A binder for this site must satisfy a mixed surface, where aromatic and aliphatic side chains lie among charged ones and exposed backbone offers hydrogen bonds. Covering the greasy parts without stranding the polar ones is the chemical problem. The site spans strands and loops of large ribosomal subunit protein bL27 from Candidatus Roizmanbacteria, and the binder is a nanobody.

Target sequence: MAHTKSQKAAKGNKDSQSKRLGIKLYGGETARAGNVIVRQRGMTFKSGVGTYLSKDYTLHAEVDGEVQYITKRGRKYVTVSTPK

Starting nanobody: QVKLQESGGGLVQPGGSLRLSCASSVPVSKFFMMGWYRQAPGKQRELVAGIDYYGETKYADSVKGRFTISRDDAKNTVFLQMNSLTTEDTAVYYCNAYDFSRSSVSNYWGQGTQVTVSS

Predicted complex (target, then binder):
């Protein structure tokens, strides 16, 4: 049996979309509780006052407030606090 | 010492365009995030556009579709292309950058460049 022309190789690539990494709220911006502030692969930024980390190292606002990126005791933190 | 210098501001009619430049004294690839903020008289400074070290961009809702931030590592410069300007865009525009070391975050501001949109 003469074989037919080969088909284009099937694309088995399922888009395994992980969420895009990066800064979602910049310094001085307003956050609402629950907002994502930073998506990161590790603990480049640690959770400071008014924020929390999820299991994938995403930093979230815990409260409404203004986002700040700070140094404390030689470590990098993200905080959310009431605007002045 | 990191220095940021804005340029490209000026007077323009509504509907016009300007391109702002922010030249850095160190490689812009060093910065975790860079942004353009603006401050109109009597208003608080607000983020206009940002670009982070992943290359992801962010825009204020009021400028989406009109402004484009970009980074040129070879020129150590970040640009803000501003199209379809309106009088509401009148402000001093500031370049901002955050670098980080293993243990700290440093925050740098330029001196600002005036953009005036007027008939």
């Amino acid at each position: 049996m003469a074989h037919t022309k080969s088909q284009k190789a099937a694309k088995g690539n399922k888009d395994s979309q992980s969420k895009r990494l990066g800064i979602k709220l910049y310094g001085g911006e307003t956050a609402r509780a629950g907002n994502v502030i930073v998506r990161q692969r590790g603990m480049t930024f640690k959770s400071g006052v008014g924020t929390y980390l999820s299991k994938d190292y995403t930093l979230h606002a815990e409260v409404d407030g203004e986002v700040q990126y700070i140094t404390k005791r030689g470590r990098k933190y993200v905080t959310v606090s009431t605007p002045k | 010492q990191v220095k940021l210098q804005e340029s490209g501001g000026g007077l323009v009619q509504p509907g016009g365009s300007l391109r702002l430049s922010c030249a850095s004294s160190v490689p812009v690839s060093k910065f975790f995030m860079m942004g353009w903020y603006r401050q109109a008289p009597g208003k608080q400074r607000e983020l206009v556009a940002g670009i982070d070290y992943y290359g992801e961009t962010k825009y204020a809702d009021s400028v989406k579709g009109r402004f484009t931030i970009s980074r040129d590592d070879a020129k150590n410069t970040v640009f803000l292309q501003m199209n379809s300007l309106t009088t509401e865009d009148t402000a001093v525009y500031y370049c901002n950058a955050y670098d980080f070391s293993r243990s700290s975050v440093s925050n740098y501001w330029g001196q600002g460049t005036q953009v005036t949109v007027s008939s």

Every structure and every change in binding described here comes from a computer model's assessment of predicted interfaces, not from measurement. Residues are numbered sequentially along each chain, not by an antibody scheme. Each mutant is made from, and compared with, the incumbent, the best design so far.

## Mutant 1: Y98M

What does Y98M do in the nanobody's CDR3? It is predicted to weaken binding greatly. Tyr98 rests against target Tyr69, and methionine still reaches that residue. Contact alone is apparently not enough: a flexible chain may be a poor substitute for a flat ring against another aromatic.

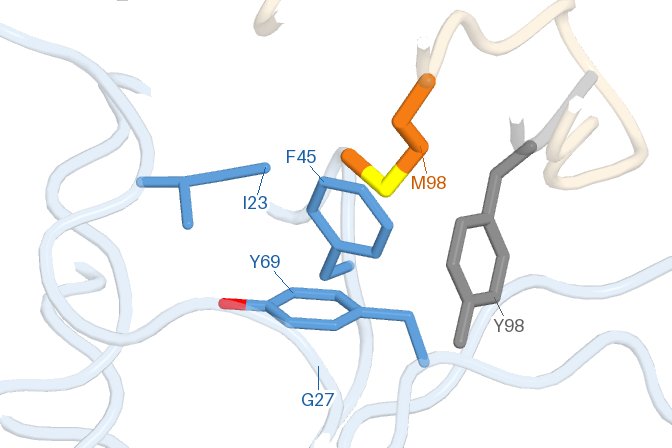
Y98M beside target Ile23, Gly27, Phe45 and Tyr69, with the old side chain gray, the new one orange and target residues blue. These views use one predicted model apiece and draw its polar contacts as dashes; the text follows the consensus of the predictions, so the two can differ.

## Mutant 2: S104A

How does S104A, further along CDR3, fare? The predicted effect is positive, and this mutant becomes the incumbent. Ser104 lies against target Thr71, whereas alanine only grazes it, and binder Val105 loses its packing with target Lys76. These losses do not explain the gain, though the serine hydroxyl seems dispensable.

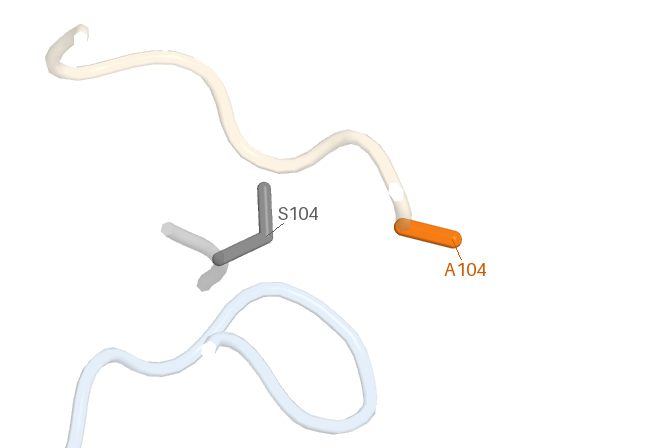
S104A, with the old binder superimposed on the new pose.

## Mutant 3: Y54F

What follows when Y54F removes a hydroxyl from CDR2? The mutant is a poorer predicted binder. Either ring sits against target Leu21 and Gly22, so the contacts leave the difference unexplained. The hydroxyl may suit the polar surroundings, which include target Arg39, Gln40 and Arg41.

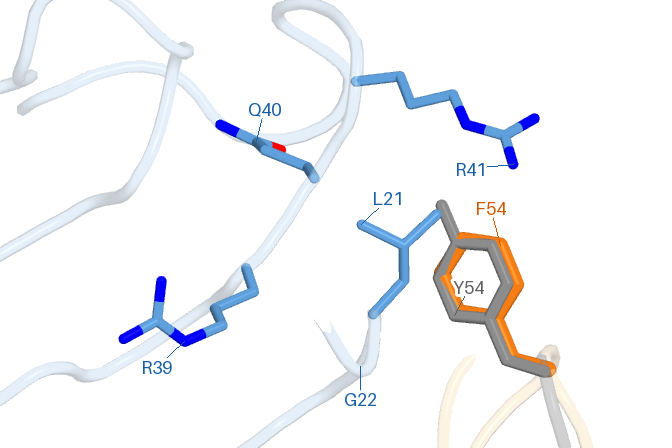
Y54F with target Leu21, Gly22, Arg39, Gln40 and Arg41.

## Mutant 4: S101R

Does S101R in CDR3 change anything? It is predicted to be neutral and is not kept. In the incumbent, Ser101 has no lasting contact with the target, and arginine merely brushes target Lys76. Binder Tyr98 gains a hydrogen bond to the backbone of target Ile70, without evident net benefit.

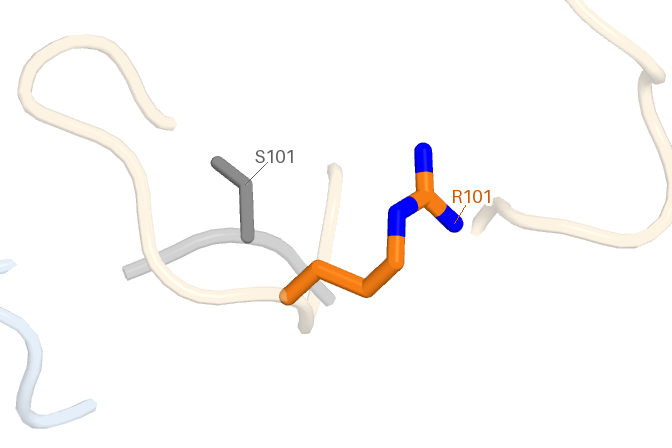
A close view of S101R.

## Mutant 5: K58Q

How does K58Q in CDR2 compare with the incumbent? It is predicted to bind far worse. Lys58 hydrogen-bonds to the backbone of target Lys24, lies along Lys24 and Tyr26, and forms a salt bridge with Glu29. Glutamine still touches Tyr26 and bonds to the backbone of both Ile23 and Lys24, but the salt bridge is gone. Neutral hydrogen bonds apparently cannot replace the charge pair.

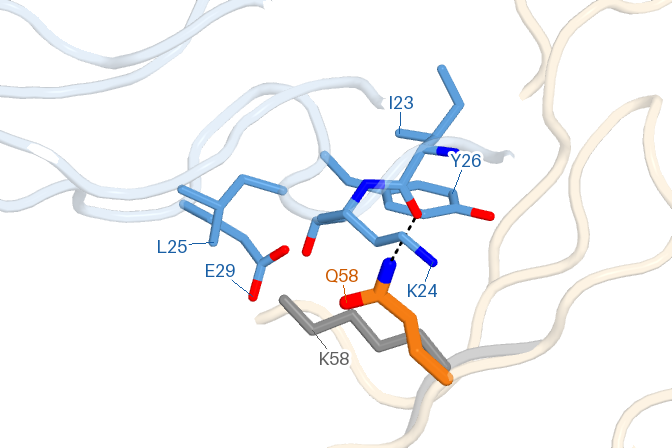
K58Q with target Ile23, Lys24, Leu25, Tyr26 and Glu29.

## Mutant 6: G50A

What happens when G50A adds a methyl group to CDR2? The predicted effect is strongly negative. Gly50 scarcely meets target Tyr26, while alanine presses against it, and the hydrogen bond from the backbone of binder Ile51 to Tyr26 disappears. Even a methyl probably crowds the space this tyrosine needs.

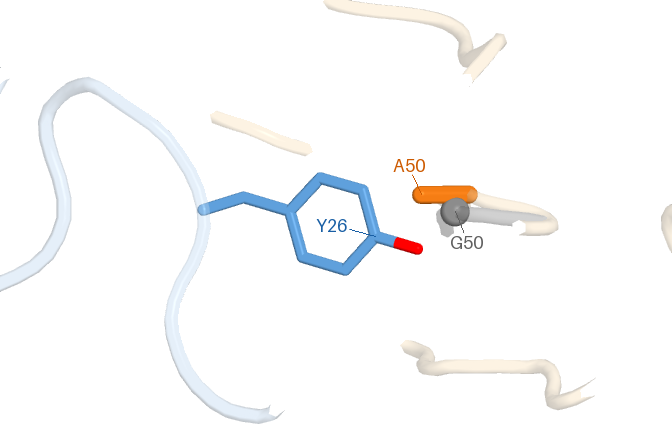
G50A beside target Tyr26.

## Mutant 7: D52L

How does D52L, trading charge for hydrocarbon in CDR2, turn out? Predicted binding is about the same, so Asp52 stays. Aspartate touches target Ile23 and hydrogen-bonds to its backbone; leucine gives up the bond but contacts both Ile23 and Tyr26.

The pose also shifts. Binder Phe32 leaves target Phe45 for Leu21, which binder Phe100 now reaches too. Binder Tyr54 exchanges its packing against Leu21 and Gly22 for a hydrogen bond to the Leu21 backbone. Gains and losses seem to cancel.

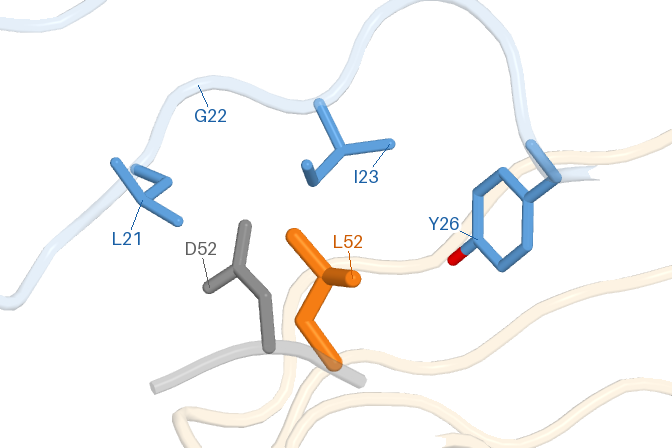
D52L with target Leu21, Gly22, Ile23 and Tyr26.

## Mutant 8: F32P

What is the effect of F32P in CDR1? It is predicted to be deleterious. Phe32 covers target Thr44 and Phe45, whereas proline makes no persistent contact. The nanobody shifts, separating its Asp52 from target Ile23 and its Tyr54 from Leu21. New CDR3 contacts with target Leu21, Gly74 and Lys76 apparently fail to compensate. Either the missing ring or proline's constrained backbone could be responsible.

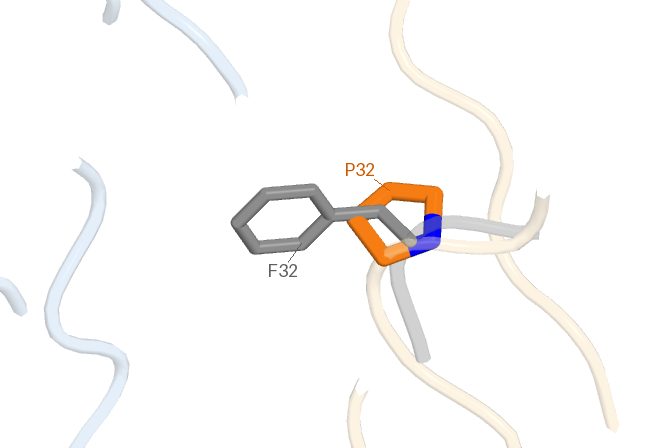
F32P, with the old binder overlaid on the new pose.

## Mutant 9: D99N

Does D99N, an acid-to-amide replacement in CDR3, matter? It is predicted to weaken binding. Asp99 only skims target Lys76, and asparagine has no stable contact at all. Opposite charges attract without close packing, so losing the negative charge near that lysine is a plausible cause.

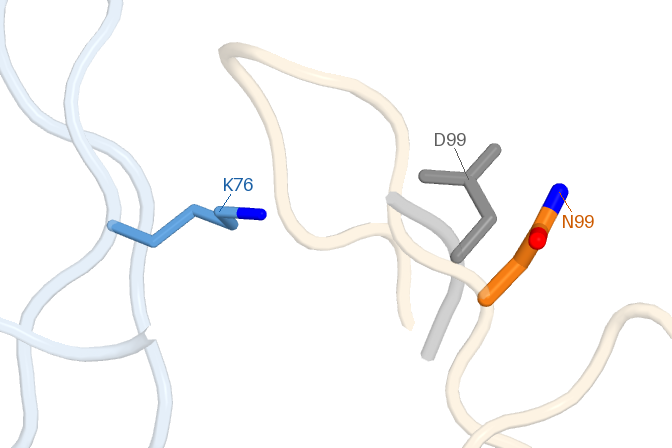
D99N beside target Lys76.

## Mutant 10: I51Y

What comes of I51Y in CDR2? The mutant is a better predicted binder and becomes the incumbent, now S104A/I51Y. Both residues hydrogen-bond to target Tyr26 through their own backbone, so no new contact at this position explains the gain. The larger side chain may help set the shape of CDR2.

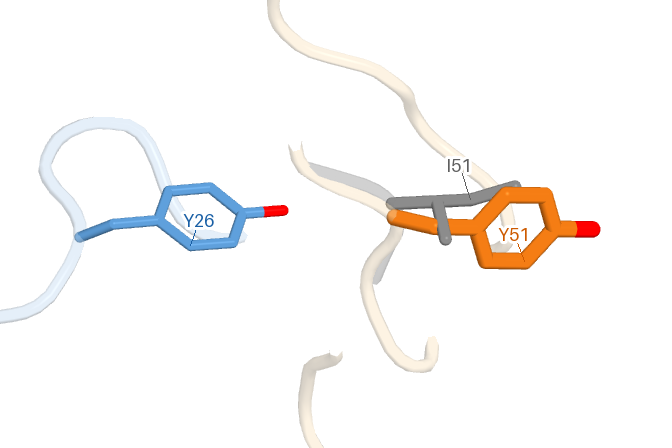
I51Y beside target Tyr26.

## Mutant 11: M33A

How does M33A in CDR1 perform? It is predicted to bind worse. Met33 spans target Ile23, Tyr26 and Tyr69, but alanine reaches only Tyr26. Nearby contacts rearrange: binder Phe32 and Tyr98 pick up Ile23, while Asp52 stops packing against it and Tyr53 parts from target Phe45. Methionine's length probably fills this hydrophobic patch better than its neighbors can.

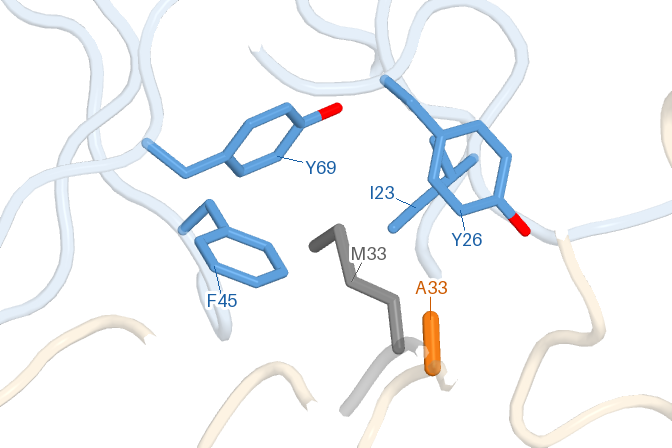
M33A with target Ile23, Tyr26, Phe45 and Tyr69.

## Mutant 12: Y98V

What does Y98V, a short branched replacement in CDR3, bring? Its predicted effect is sharply negative. Tyrosine's contact with target Tyr69 vanishes, and valine finds no steady partner. Binder Phe32 also loses target Lys76, and binder Tyr53 loses Phe45. Binder Val105 gains contacts with target Ile70, Thr71 and Lys76, but these seem a poor exchange for the ring.

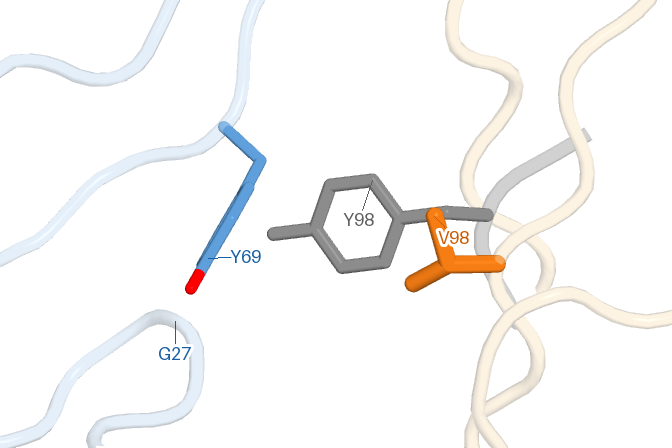
Y98V with target Gly27 and Tyr69.

## Mutant 13: Y98L

And Y98L, with a longer branched chain? It is predicted to be highly deleterious. Leucine keeps the contact with target Tyr69, although binder Tyr53 loses target Phe45. Methionine, valine and leucine all fall far short whether or not they reach Tyr69, which suggests a need for tyrosine's ring, its hydroxyl or both.

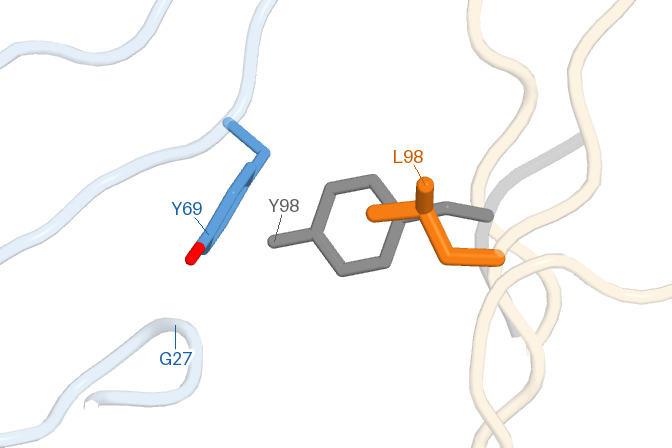
Y98L with target Gly27 and Tyr69.

## Mutant 14: Y51F

What does Y51F do to the recently acquired CDR2 tyrosine? The predicted effect is neutral, and Tyr51 remains. Phenylalanine preserves the hydrogen bond from the binder backbone to target Tyr26. The earlier gain over isoleucine therefore probably comes from the aromatic ring, with little owed to the hydroxyl.

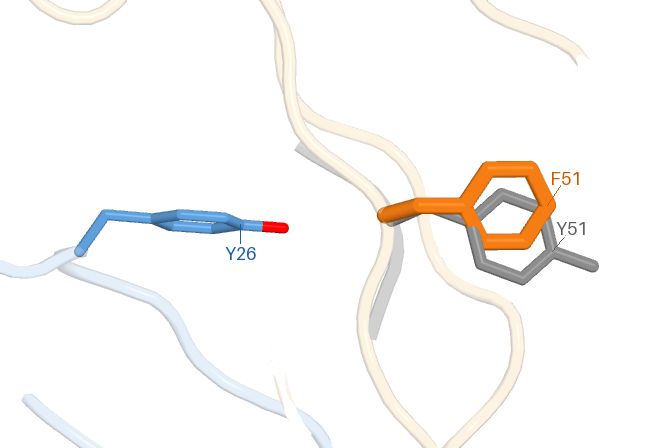
Y51F beside target Tyr26.

## Mutant 15: G50D

How does the interface respond to G50D in CDR2? The mutant is a far poorer predicted binder. Glycine lies just within reach of target Tyr26, but with aspartate the nanobody cannot be placed reliably, so its contacts are unknown. Crowding would fit the alanine result, and burying a charge could add to the cost.

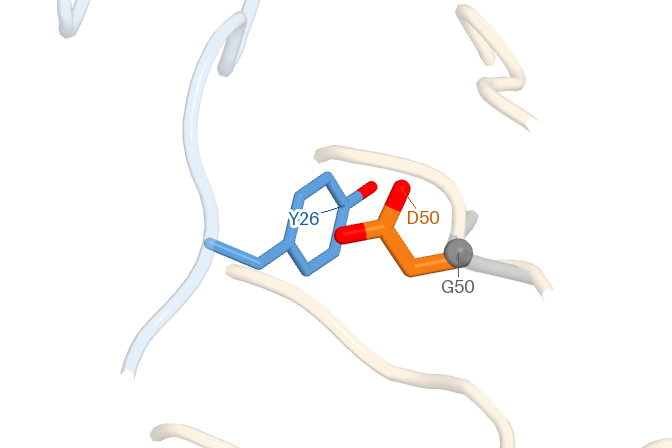
G50D beside target Tyr26, with the mutant superimposed on the earlier design's pose.

## Mutant 16: D52L

What does D52L do now that its neighbor is Tyr51? It is predicted to weaken binding severely. In this incumbent, Asp52 has its contacts with target Ile23 and also bonds to Tyr26 through its own backbone. Leucine touches both residues but hydrogen-bonds to neither. The pose shifts, and despite new contacts with target Leu21, binder Phe32 and Tyr53 both lose target Phe45.

The same replacement is neutral beside Ile51. Tyr51 may favor a loop arrangement that depends more heavily on Asp52.

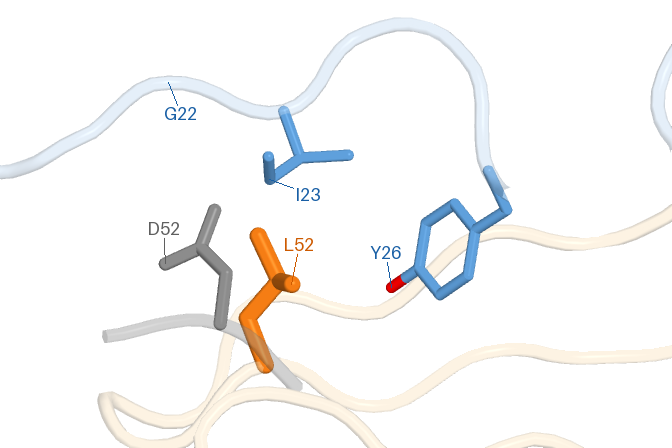
D52L with target Gly22, Ile23 and Tyr26.

## Mutant 17: G50L

What about G50L, a hydrophobic replacement in CDR2? It is predicted to bind much worse. Glycine's glancing contact with target Tyr26 gives way to a complex too uncertain to interpret. With small, acidic and greasy side chains all faring badly, lack of room is the simplest inference.

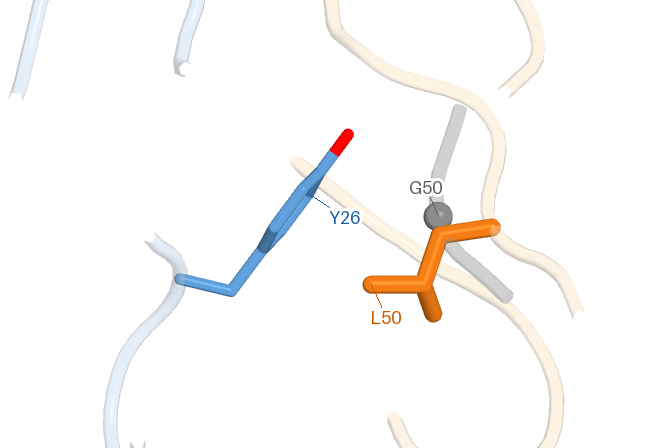
G50L beside target Tyr26.

## Mutant 18: K58F

What results when K58F puts a ring in this part of CDR2? The predicted effect is strongly negative. Lysine engages target Tyr26, Glu29 and the Lys24 backbone, whereas the mutant yields no trustworthy binding geometry. Phenylalanine, like glutamine, cannot form the salt bridge, again suggesting that the positive charge matters.

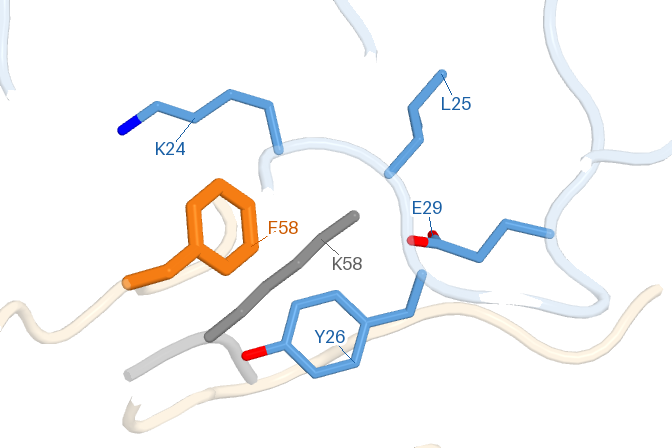
K58F with target Lys24, Leu25, Tyr26 and Glu29.

## What this target wants

The best design overall is S104A/I51Y, a far better predicted binder than the starting nanobody, with a confidently modelled interface.

Final sequence: QVKLQESGGGLVQPGGSLRLSCASSVPVSKFFMMGWYRQAPGKQRELVAGYDYYGETKYADSVKGRFTISRDDAKNTVFLQMNSLTTEDTAVYYCNAYDFSRSAVSNYWGQGTQVTVSS

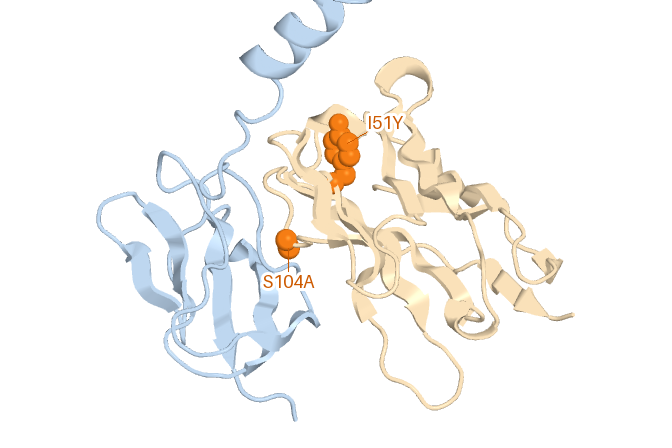
The whole final complex, with the target pale blue, the binder pale orange and the S104A/I51Y side chains as orange spheres.

The predictions favor a CDR2 fitted closely around target Tyr26 and the adjoining backbone. On the binder, that means Gly50 to leave room, an aromatic residue at 51, Asp52 for hydrogen bonding, tyrosine at 54 against target Leu21 and Gly22, and Lys58 to pair with target Glu29. Binder Glu56 also pairs with target Arg20, while framework Tyr37 bonds to the target Gly27 backbone and Leu47 contacts Tyr26 and Glu29, but these positions are untested.

Across the target's Ile23, Phe45 and Tyr69, the predictions favor large binder side chains: Phe32, Met33 and especially Tyr98. Elsewhere in CDR3, they prefer aspartate at 99 near target Lys76 and alanine over serine at 104, while 101 tolerates arginine. They disfavor adding a side chain at 50, removing the charge at 58 or 99, using an aliphatic residue at 98, shortening 33, placing proline at 32, and putting leucine at 52 once Tyr51 is present.